# Mutating a minibinder against a glutathione transferase

The target was a glutathione transferase from Valvatida, or possibly one domain of it.

Target sequence: MPCYKVVHFNGRGYAEPTRMLLALVGQEFEDVRHSTADWPKLKADVPLQQLPYMEVDGKIIPQSRAMHGFVAREFGLNGANNEETTQIDVVLSTLEDIRVPLGRILYYEKELDEIQKISRADIFFYVVMETVEEDELKKYPKLSALMKRVAEAPKIAAYLAKRPQTPW

Starting minibinder: MLFWLVNALKRILKESGKEKYFLEFYEELVDADDREEVDEVLRKLVKKLTEDFPGDESTKQVKEFVEAFINQ

Computed backbone of the complex, before any changes:
Amino acid sequence: MPCYKVVHFNGRGYAEPTRMLLALVGQEFEDVRHSTADWPKLKADVPLQQLPYMEVDGKIIPQSRAMHGFVAREFGLNGANNEETTQIDVVLSTLEDIRVPLGRILYYEKELDEIQKISRADIFFYVVMETVEEDELKKYPKLSALMKRVAEAPKIAAYLAKRPQTPW
Amino acid sequence: MLFWLVNALKRILKESGKEKYFLEFYEELVDADDREEVDEVLRKLVKKLTEDFPGDESTKQVKEFVEAFINQ
Repeated sequence: MPCYKVVHFNGRGYAEPTRMLLALVGQEFEDVRHSTADWPKLKADVPLQQLPYMEVDGKIIPQSRAMHGFVAREFGLNGANNEETTQIDVVLSTLEDIRVPLGRILYYEKELDEIQKISRADIFFYVVMETVEEDELKKYPKLSALMKRVAEAPKIAAYLAKRPQTPW
Repeated sequence: MLFWLVNALKRILKESGKEKYFLEFYEELVDADDREEVDEVLRKLVKKLTEDFPGDESTKQVKEFVEAFINQ
């Protein structure tokens, strides 16, 4: 079994989709979290001078989207065919766009429901939507239901109970 | 995850009683065309909070969040 190590700041942020995917599939990983106070002395030795990055058997993968993409492909969570993989990519890109209003995400709600097992897109959706106020999310019952389905997956629930509580 | 940034920042500022500062910089954040412009707006926000609330714990928290985001 490969050794996974995820390296980030002490927060959810861009590393959280990778952490939650690893948790979902039951893959152990070393969760390395640096303080921002330590960053000036660490930056020069970190790939691309940015966090997060991941190590898989010592091989370094920077860029958060490449990280959770690698994990999702490795464990069969990136769609069963080109069409599903493309739908996942559309959801990821839409969720990454700063200008996308919450209502546009509903455009893809049915596509999220149609993938029977929890996928890369569902995990990414969960991480992003954790920042949305509950009163706003409640206006969208299908999105709220997806949040609940992800949170209630047994290995996710165990991860959420154990993860550090951070303001971000 | 720029959408995530906006919502996380709003939550942090609202929870510290500083939501008006989120609203003040919101349009610049949404209208930013690239990552460099986002980072610049965030630095302006940190500067304003530091000037208005020097030494406040919530100012430190926002500063730490922004520093982490800029380096992601």

All structures and binding effects described here were calculated, and only experiments could confirm them.

## Helix 4 and the contact with target Glu133

The first mutant, E67I, replaced a glutamate in binder helix 4 that rested against target Thr36. Predicted affinity increased, and this mutant became the template, the design on which further mutations were made. Ile67 kept the contact, perhaps suiting the threonine's methyl group better, while binder Ile12 gained a contact with target Trp168.

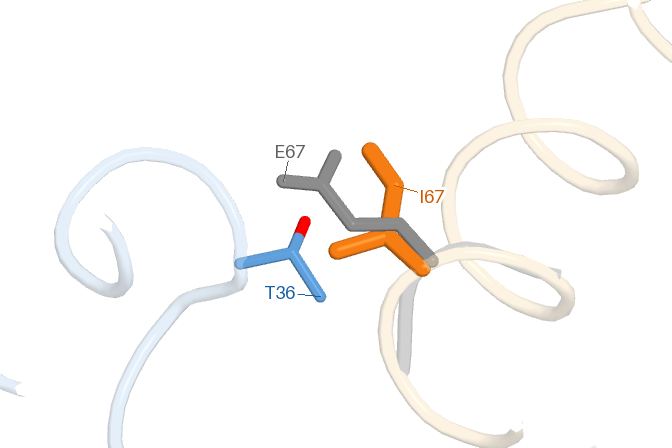
E67I beside target Thr36, with the old side chain in gray, the new one in orange and the target in blue. Only one of the repeated predictions is pictured each time, with dashes for its possible hydrogen bonds; the discussion ignores those that don't recur across predictions.

F65L changed a helix 4 phenylalanine that lay against target Trp168. The calculation disfavored it. Leu65 still reached the tryptophan, but binder Ile12 no longer did, and binder Gln72 lost hydrogen bonds to target His8 and Tyr14. The broad aromatic ring probably supported this region better.

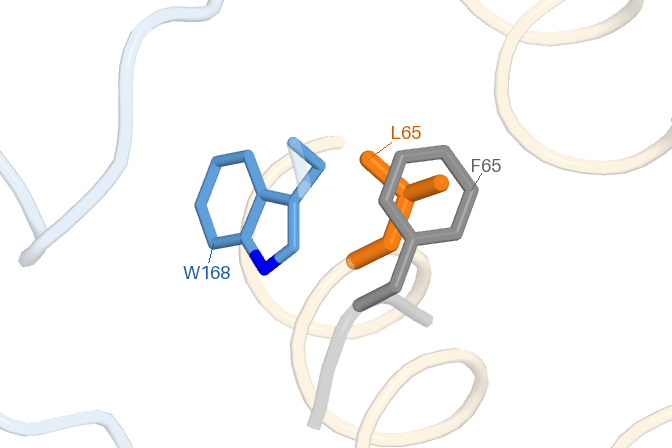
F65L beside target Trp168.

The next mutant combined K14I in helix 1 with N71H in helix 4. Lys14 had formed a salt bridge with target Glu133, while Asn71 touched target Phe9 and hydrogen-bonded to target Trp39 and the Leu51 backbone. Predicted affinity fell sharply. His71 preserved the asparagine's contacts, whereas Ile14 found no lasting partner. The missing salt bridge may have mattered, but neither mutation was tested alone.

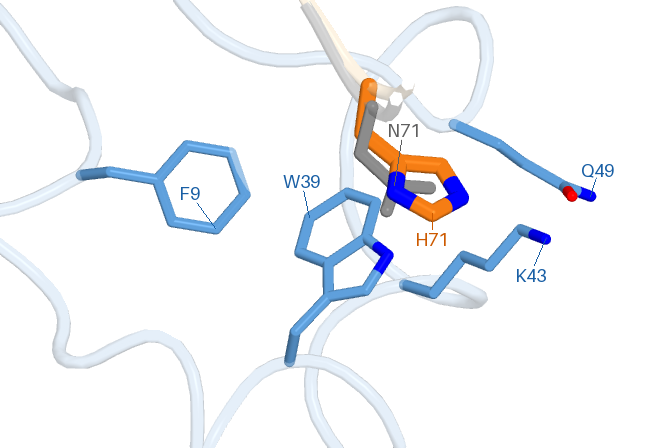
N71H with target Phe9, Trp39, Lys43 and Gln49.

E64S altered a helix 4 glutamate that only grazed target Thr36. Predicted affinity decreased. Although Ser64 made a hydrogen bond to that threonine, binder Arg11 lost its bonds to the target backbone at Glu130 and Thr131. Serine favors helices less than glutamate does, which may have outweighed the new bond.

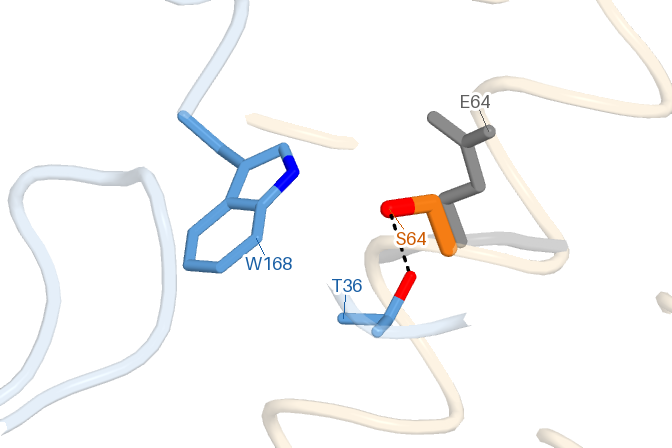
E64S with target Thr36 and Trp168.

## Helices 1 and 2, and the contacts near target Thr36

In helix 2, V30I enlarged a valine that leaned on target Ile98. Predicted affinity was essentially unchanged, and the template kept its valine. Ile30 had no persistent target contact. Elsewhere, gains such as a hydrogen bond from binder Arg35 to target Tyr14 may have balanced the losses.

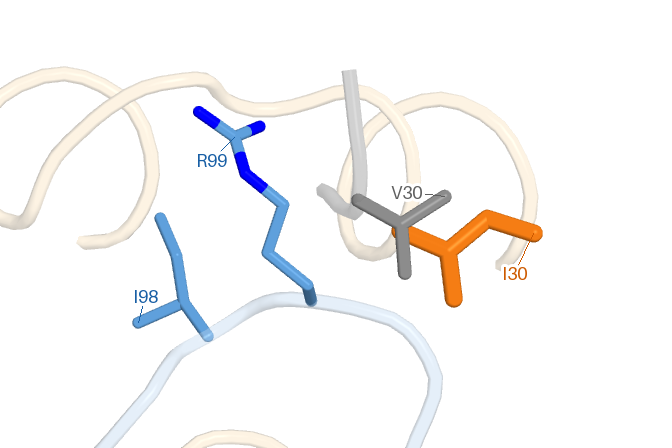
V30I with target Ile98 and Arg99.

W4Y and I67R were made together. Trp4, in helix 1, had contacted target Gly13, Tyr14, Thr131 and Trp168, and Ile67 had touched target Thr36. The pair was disfavored by the calculation. Tyr4 hydrogen-bonded to the backbone of target Gly13, and Arg67 bonded to that of target Thr36 while reaching Trp39 and Pro40. Binder Ile12 lost its contact with target Trp168. This mutant alone could not show which mutation was costly.

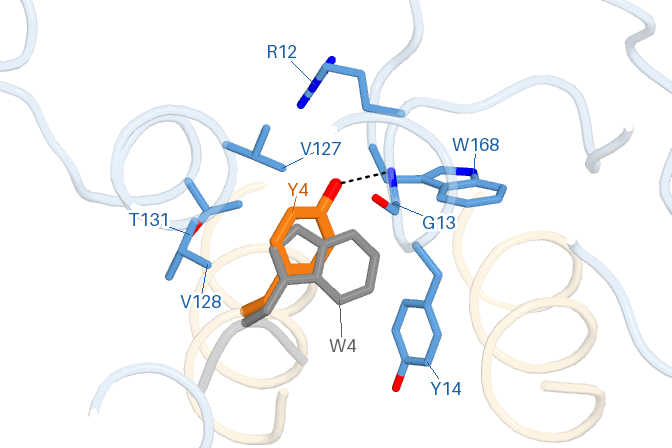
W4Y among target Arg12, Gly13, Tyr14, Val127, Val128, Thr131 and Trp168.

R11E reversed a charge in helix 1. Binder Arg11 had sat near the similarly positive target Arg12 while hydrogen-bonding to the target backbone at Glu130 and Thr131. The result was a decrease in predicted affinity. Glu11 engaged nothing consistently, and the binder's contacts from Ile12 and Gln61 disappeared. Arginine's ability to donate hydrogen bonds to backbone carbonyls, which glutamate lacks, was probably worth more than relief from repulsion.

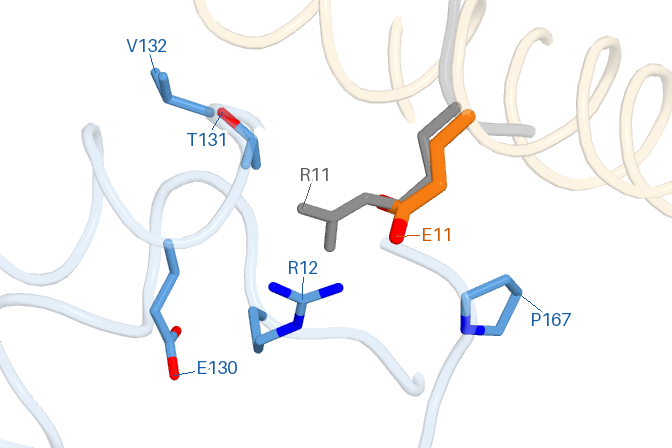
R11E with target Arg12, Glu130, Thr131, Val132 and Pro167.

E64G returned to the helix 4 glutamate at the fringe of target Thr36. Predicted affinity dropped steeply. Gly64 only skimmed target Thr36 and Trp168, and binder Arg11 again lost its hydrogen bonds. Glycine is an even poorer helix former than serine, so both results suggested that this position mainly supported the binder's own helix.

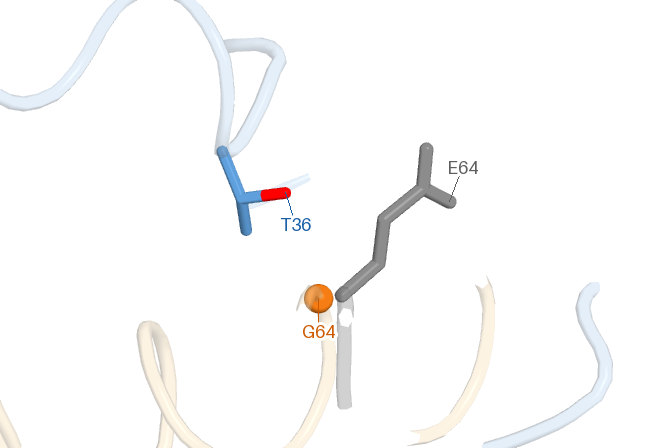
E64G beside target Thr36.

W4Y was then made alone, replacing the tryptophan that lay against target Gly13, Tyr14, Thr131 and Trp168. The calculation favored it, and it joined E67I in the template. Tyr4 fitted against target Gly13, Val127 and Thr131 and hydrogen-bonded to the Gly13 backbone, while binder Arg11 switched its bonding to the backbone of target Pro167. A smaller ring with a hydroxyl apparently suited this partly polar site. The comparison also pointed to I67R as the liability in the earlier pair.

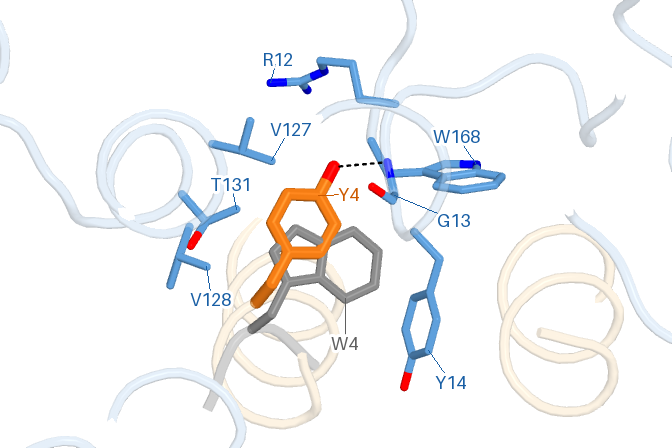
W4Y with target Arg12, Gly13, Tyr14, Val127, Val128, Thr131 and Trp168.

## Target Pro167 and the binder's C-terminus

Q61E put a charge on a helix 4 residue that lightly brushed target Pro167. Predicted affinity went down. Glu61 settled more closely on the proline, and binder Ile12 regained target Trp168, so the contacts did not explain the decrease.

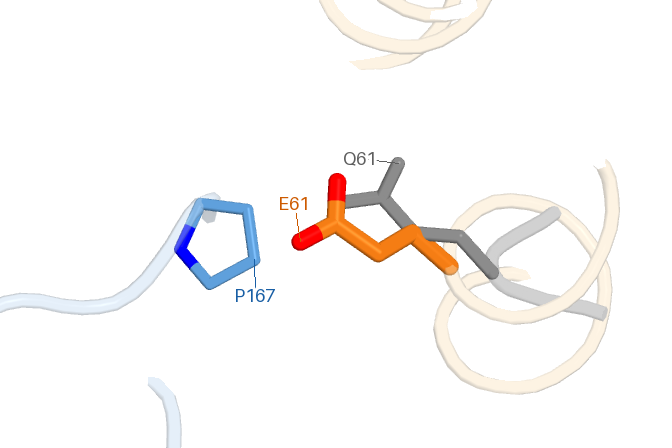
Q61E beside target Pro167.

Another mutant paired A8S with Q72S. Ala8, in helix 1, had made marginal contact with target Thr131 and Trp168. The terminal Gln72 had touched target His8, Phe9, Tyr14 and Trp168, with hydrogen bonds to His8, the Tyr14 backbone and Gln50. Predicted affinity rose, and both mutations entered the template.

Ser8 remained at the edge of target Thr131, and Ser72 kept only the Tyr14 contact and its own backbone's bond to Gln50. Elsewhere, binder Ile12, Arg35 and Gln61 engaged target Trp168, Tyr14 and Pro167, respectively, although binder Lys14 lost its salt bridge. A smaller terminal residue may have let the binder settle differently, but the effects of the two mutations could not be separated.

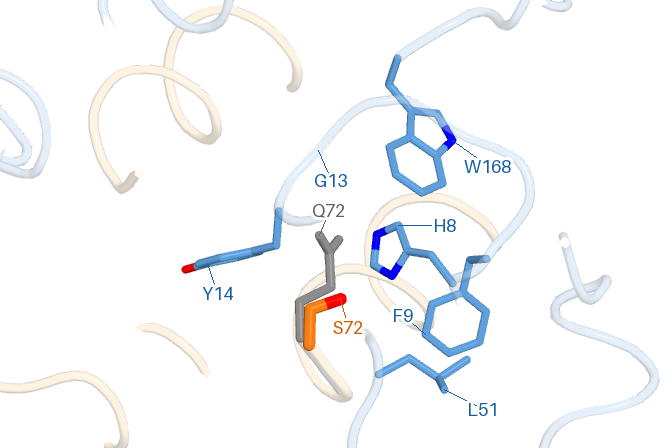
Q72S among target His8, Phe9, Gly13, Tyr14, Leu51 and Trp168.

## Outlying positions and the patches near target Ile98 and Trp168

K10R in helix 1 and F22Y in helix 2 changed residues with no sustained target contact. The calculation showed no clear preference, and the template was retained. Neither new side chain engaged the target, which probably explained the small effect of these conservative exchanges. The salt bridge from binder Lys14 returned, while contacts from binder Val30 and Gln61 were lost.

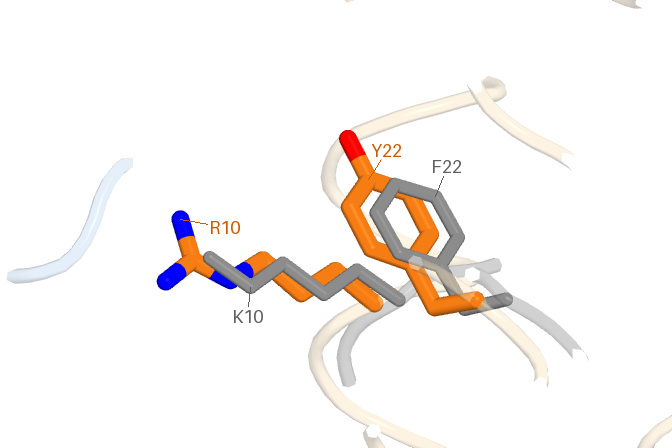
K10R and F22Y, with no target residue near enough to be drawn.

R11F replaced the helix 1 arginine that lay near target Arg12 and now bonded to the backbone of target Pro167. This mutant was disfavored. Phe11 rested on the proline but could not hydrogen-bond to it, and binder Phe3 shifted from target Met129 and Val132 toward Pro101 and Ile105. As with glutamate, removing the repulsion seemed not to repay the loss of a long hydrogen-bond donor.

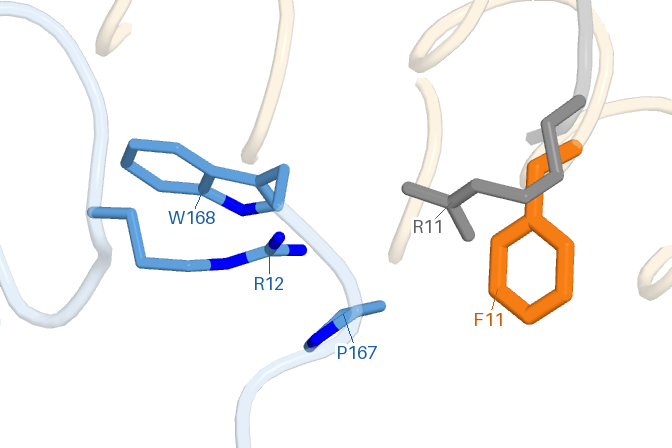
R11F with target Arg12, Pro167 and Trp168.

D31A in helix 2 came with K48D in helix 3. Asp31 had just reached target Arg99, and Lys48 had no regular partner on the target. A large decrease in predicted affinity followed. The new residues were no more involved than the old, but binder Ile12, Val30 and Arg35 lost contacts with target Trp168, Ile98 and Tyr14, respectively. Removing a negative charge near target Arg99, or weakening helix 3 with aspartate, could have contributed.

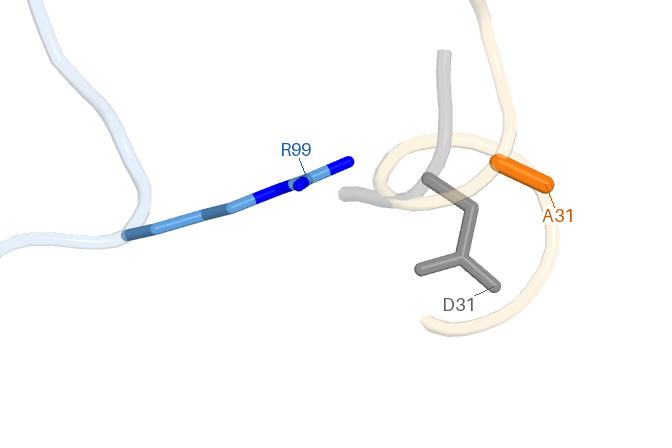
D31A beside target Arg99.

V30I was also combined with A68N. Val30 had contacted target Ile98 and Arg99, and Ala68, in helix 4, had nestled against target Phe9 and Trp168. The calculation strongly disfavored the pair. Ile30 kept Ile98 and bonded through its backbone to Arg99, whereas Asn68 kept Phe9 but lost Trp168. Because V30I alone had been neutral on an earlier template, A68N was the likelier cause, perhaps because a larger, polar side chain fitted poorly against the aromatic rings.

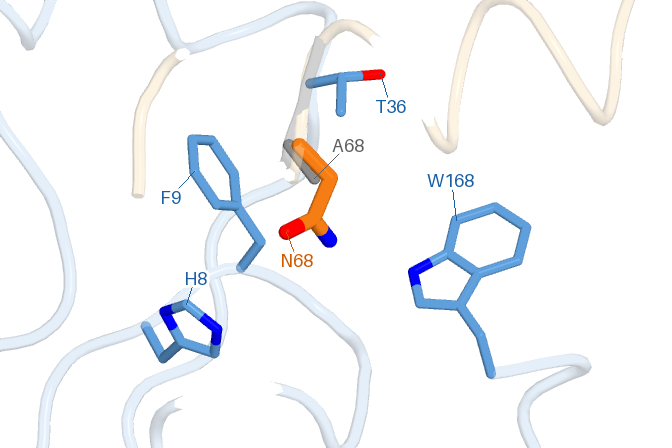
A68N with target His8, Phe9, Thr36 and Trp168.

D56E lengthened a binder loop residue that had no stable contact with the target. Predicted affinity declined. Glu56 also stayed unengaged, and binder Lys14 regained its salt bridge to target Glu133, leaving no evident reason at the interface for the decline.

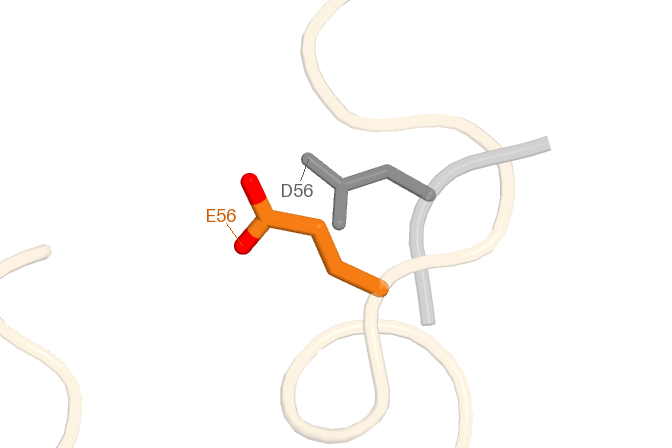
D56E, with no target residue near enough to be drawn.

## The whole interface

The best design carried W4Y, A8S, E67I and Q72S. The calculation favored it far above the starting minibinder and modelled its interface with confidence.

Final sequence: MLFYLVNSLKRILKESGKEKYFLEFYEELVDADDREEVDEVLRKLVKKLTEDFPGDESTKQVKEFVIAFINS

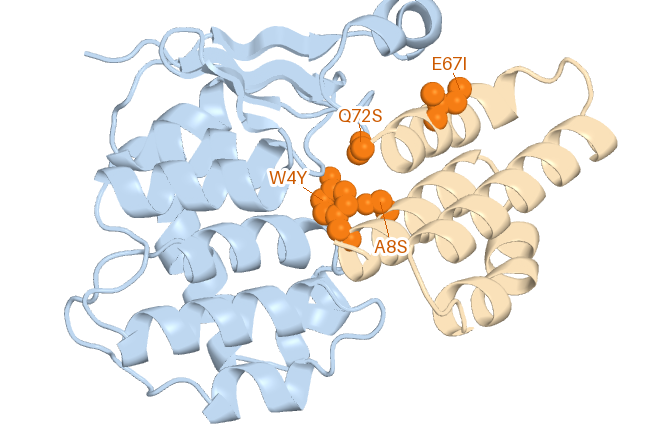
The final complex, with the target in pale blue, the binder in pale orange and the mutated side chains as orange spheres.

The predictions favored a binder that held this target mainly through helices 1 and 4. At the N-terminus, binder Met1, Leu2 and Phe3 paired their backbones with target Glu96 and Asp97, and Phe3 occupied a hydrophobic patch including target Ile98, Leu102 and Val128, though these binder positions were never varied. In helix 1, the calculation preferred tyrosine at position 4 and arginine at 11, both able to hydrogen-bond to the target backbone.

In helix 4, it preferred a helix-forming residue at 64, an aromatic ring at 65 against target Trp168, isoleucine over a charged residue at 67 beside target Thr36, and probably a small nonpolar residue at 68. Binder Asn71 bonded to target Trp39 and Leu51, and serines at binder positions 8 and 72 were favored as a pair.

The predictions argued against serine or glycine at 64, removing the donor at 11, and glutamate at 56 or 61, and strongly against the pairs K14I with N71H, D31A with K48D, and V30I with A68N. An added hydrogen bond or salt bridge was not in itself a sign of higher predicted affinity.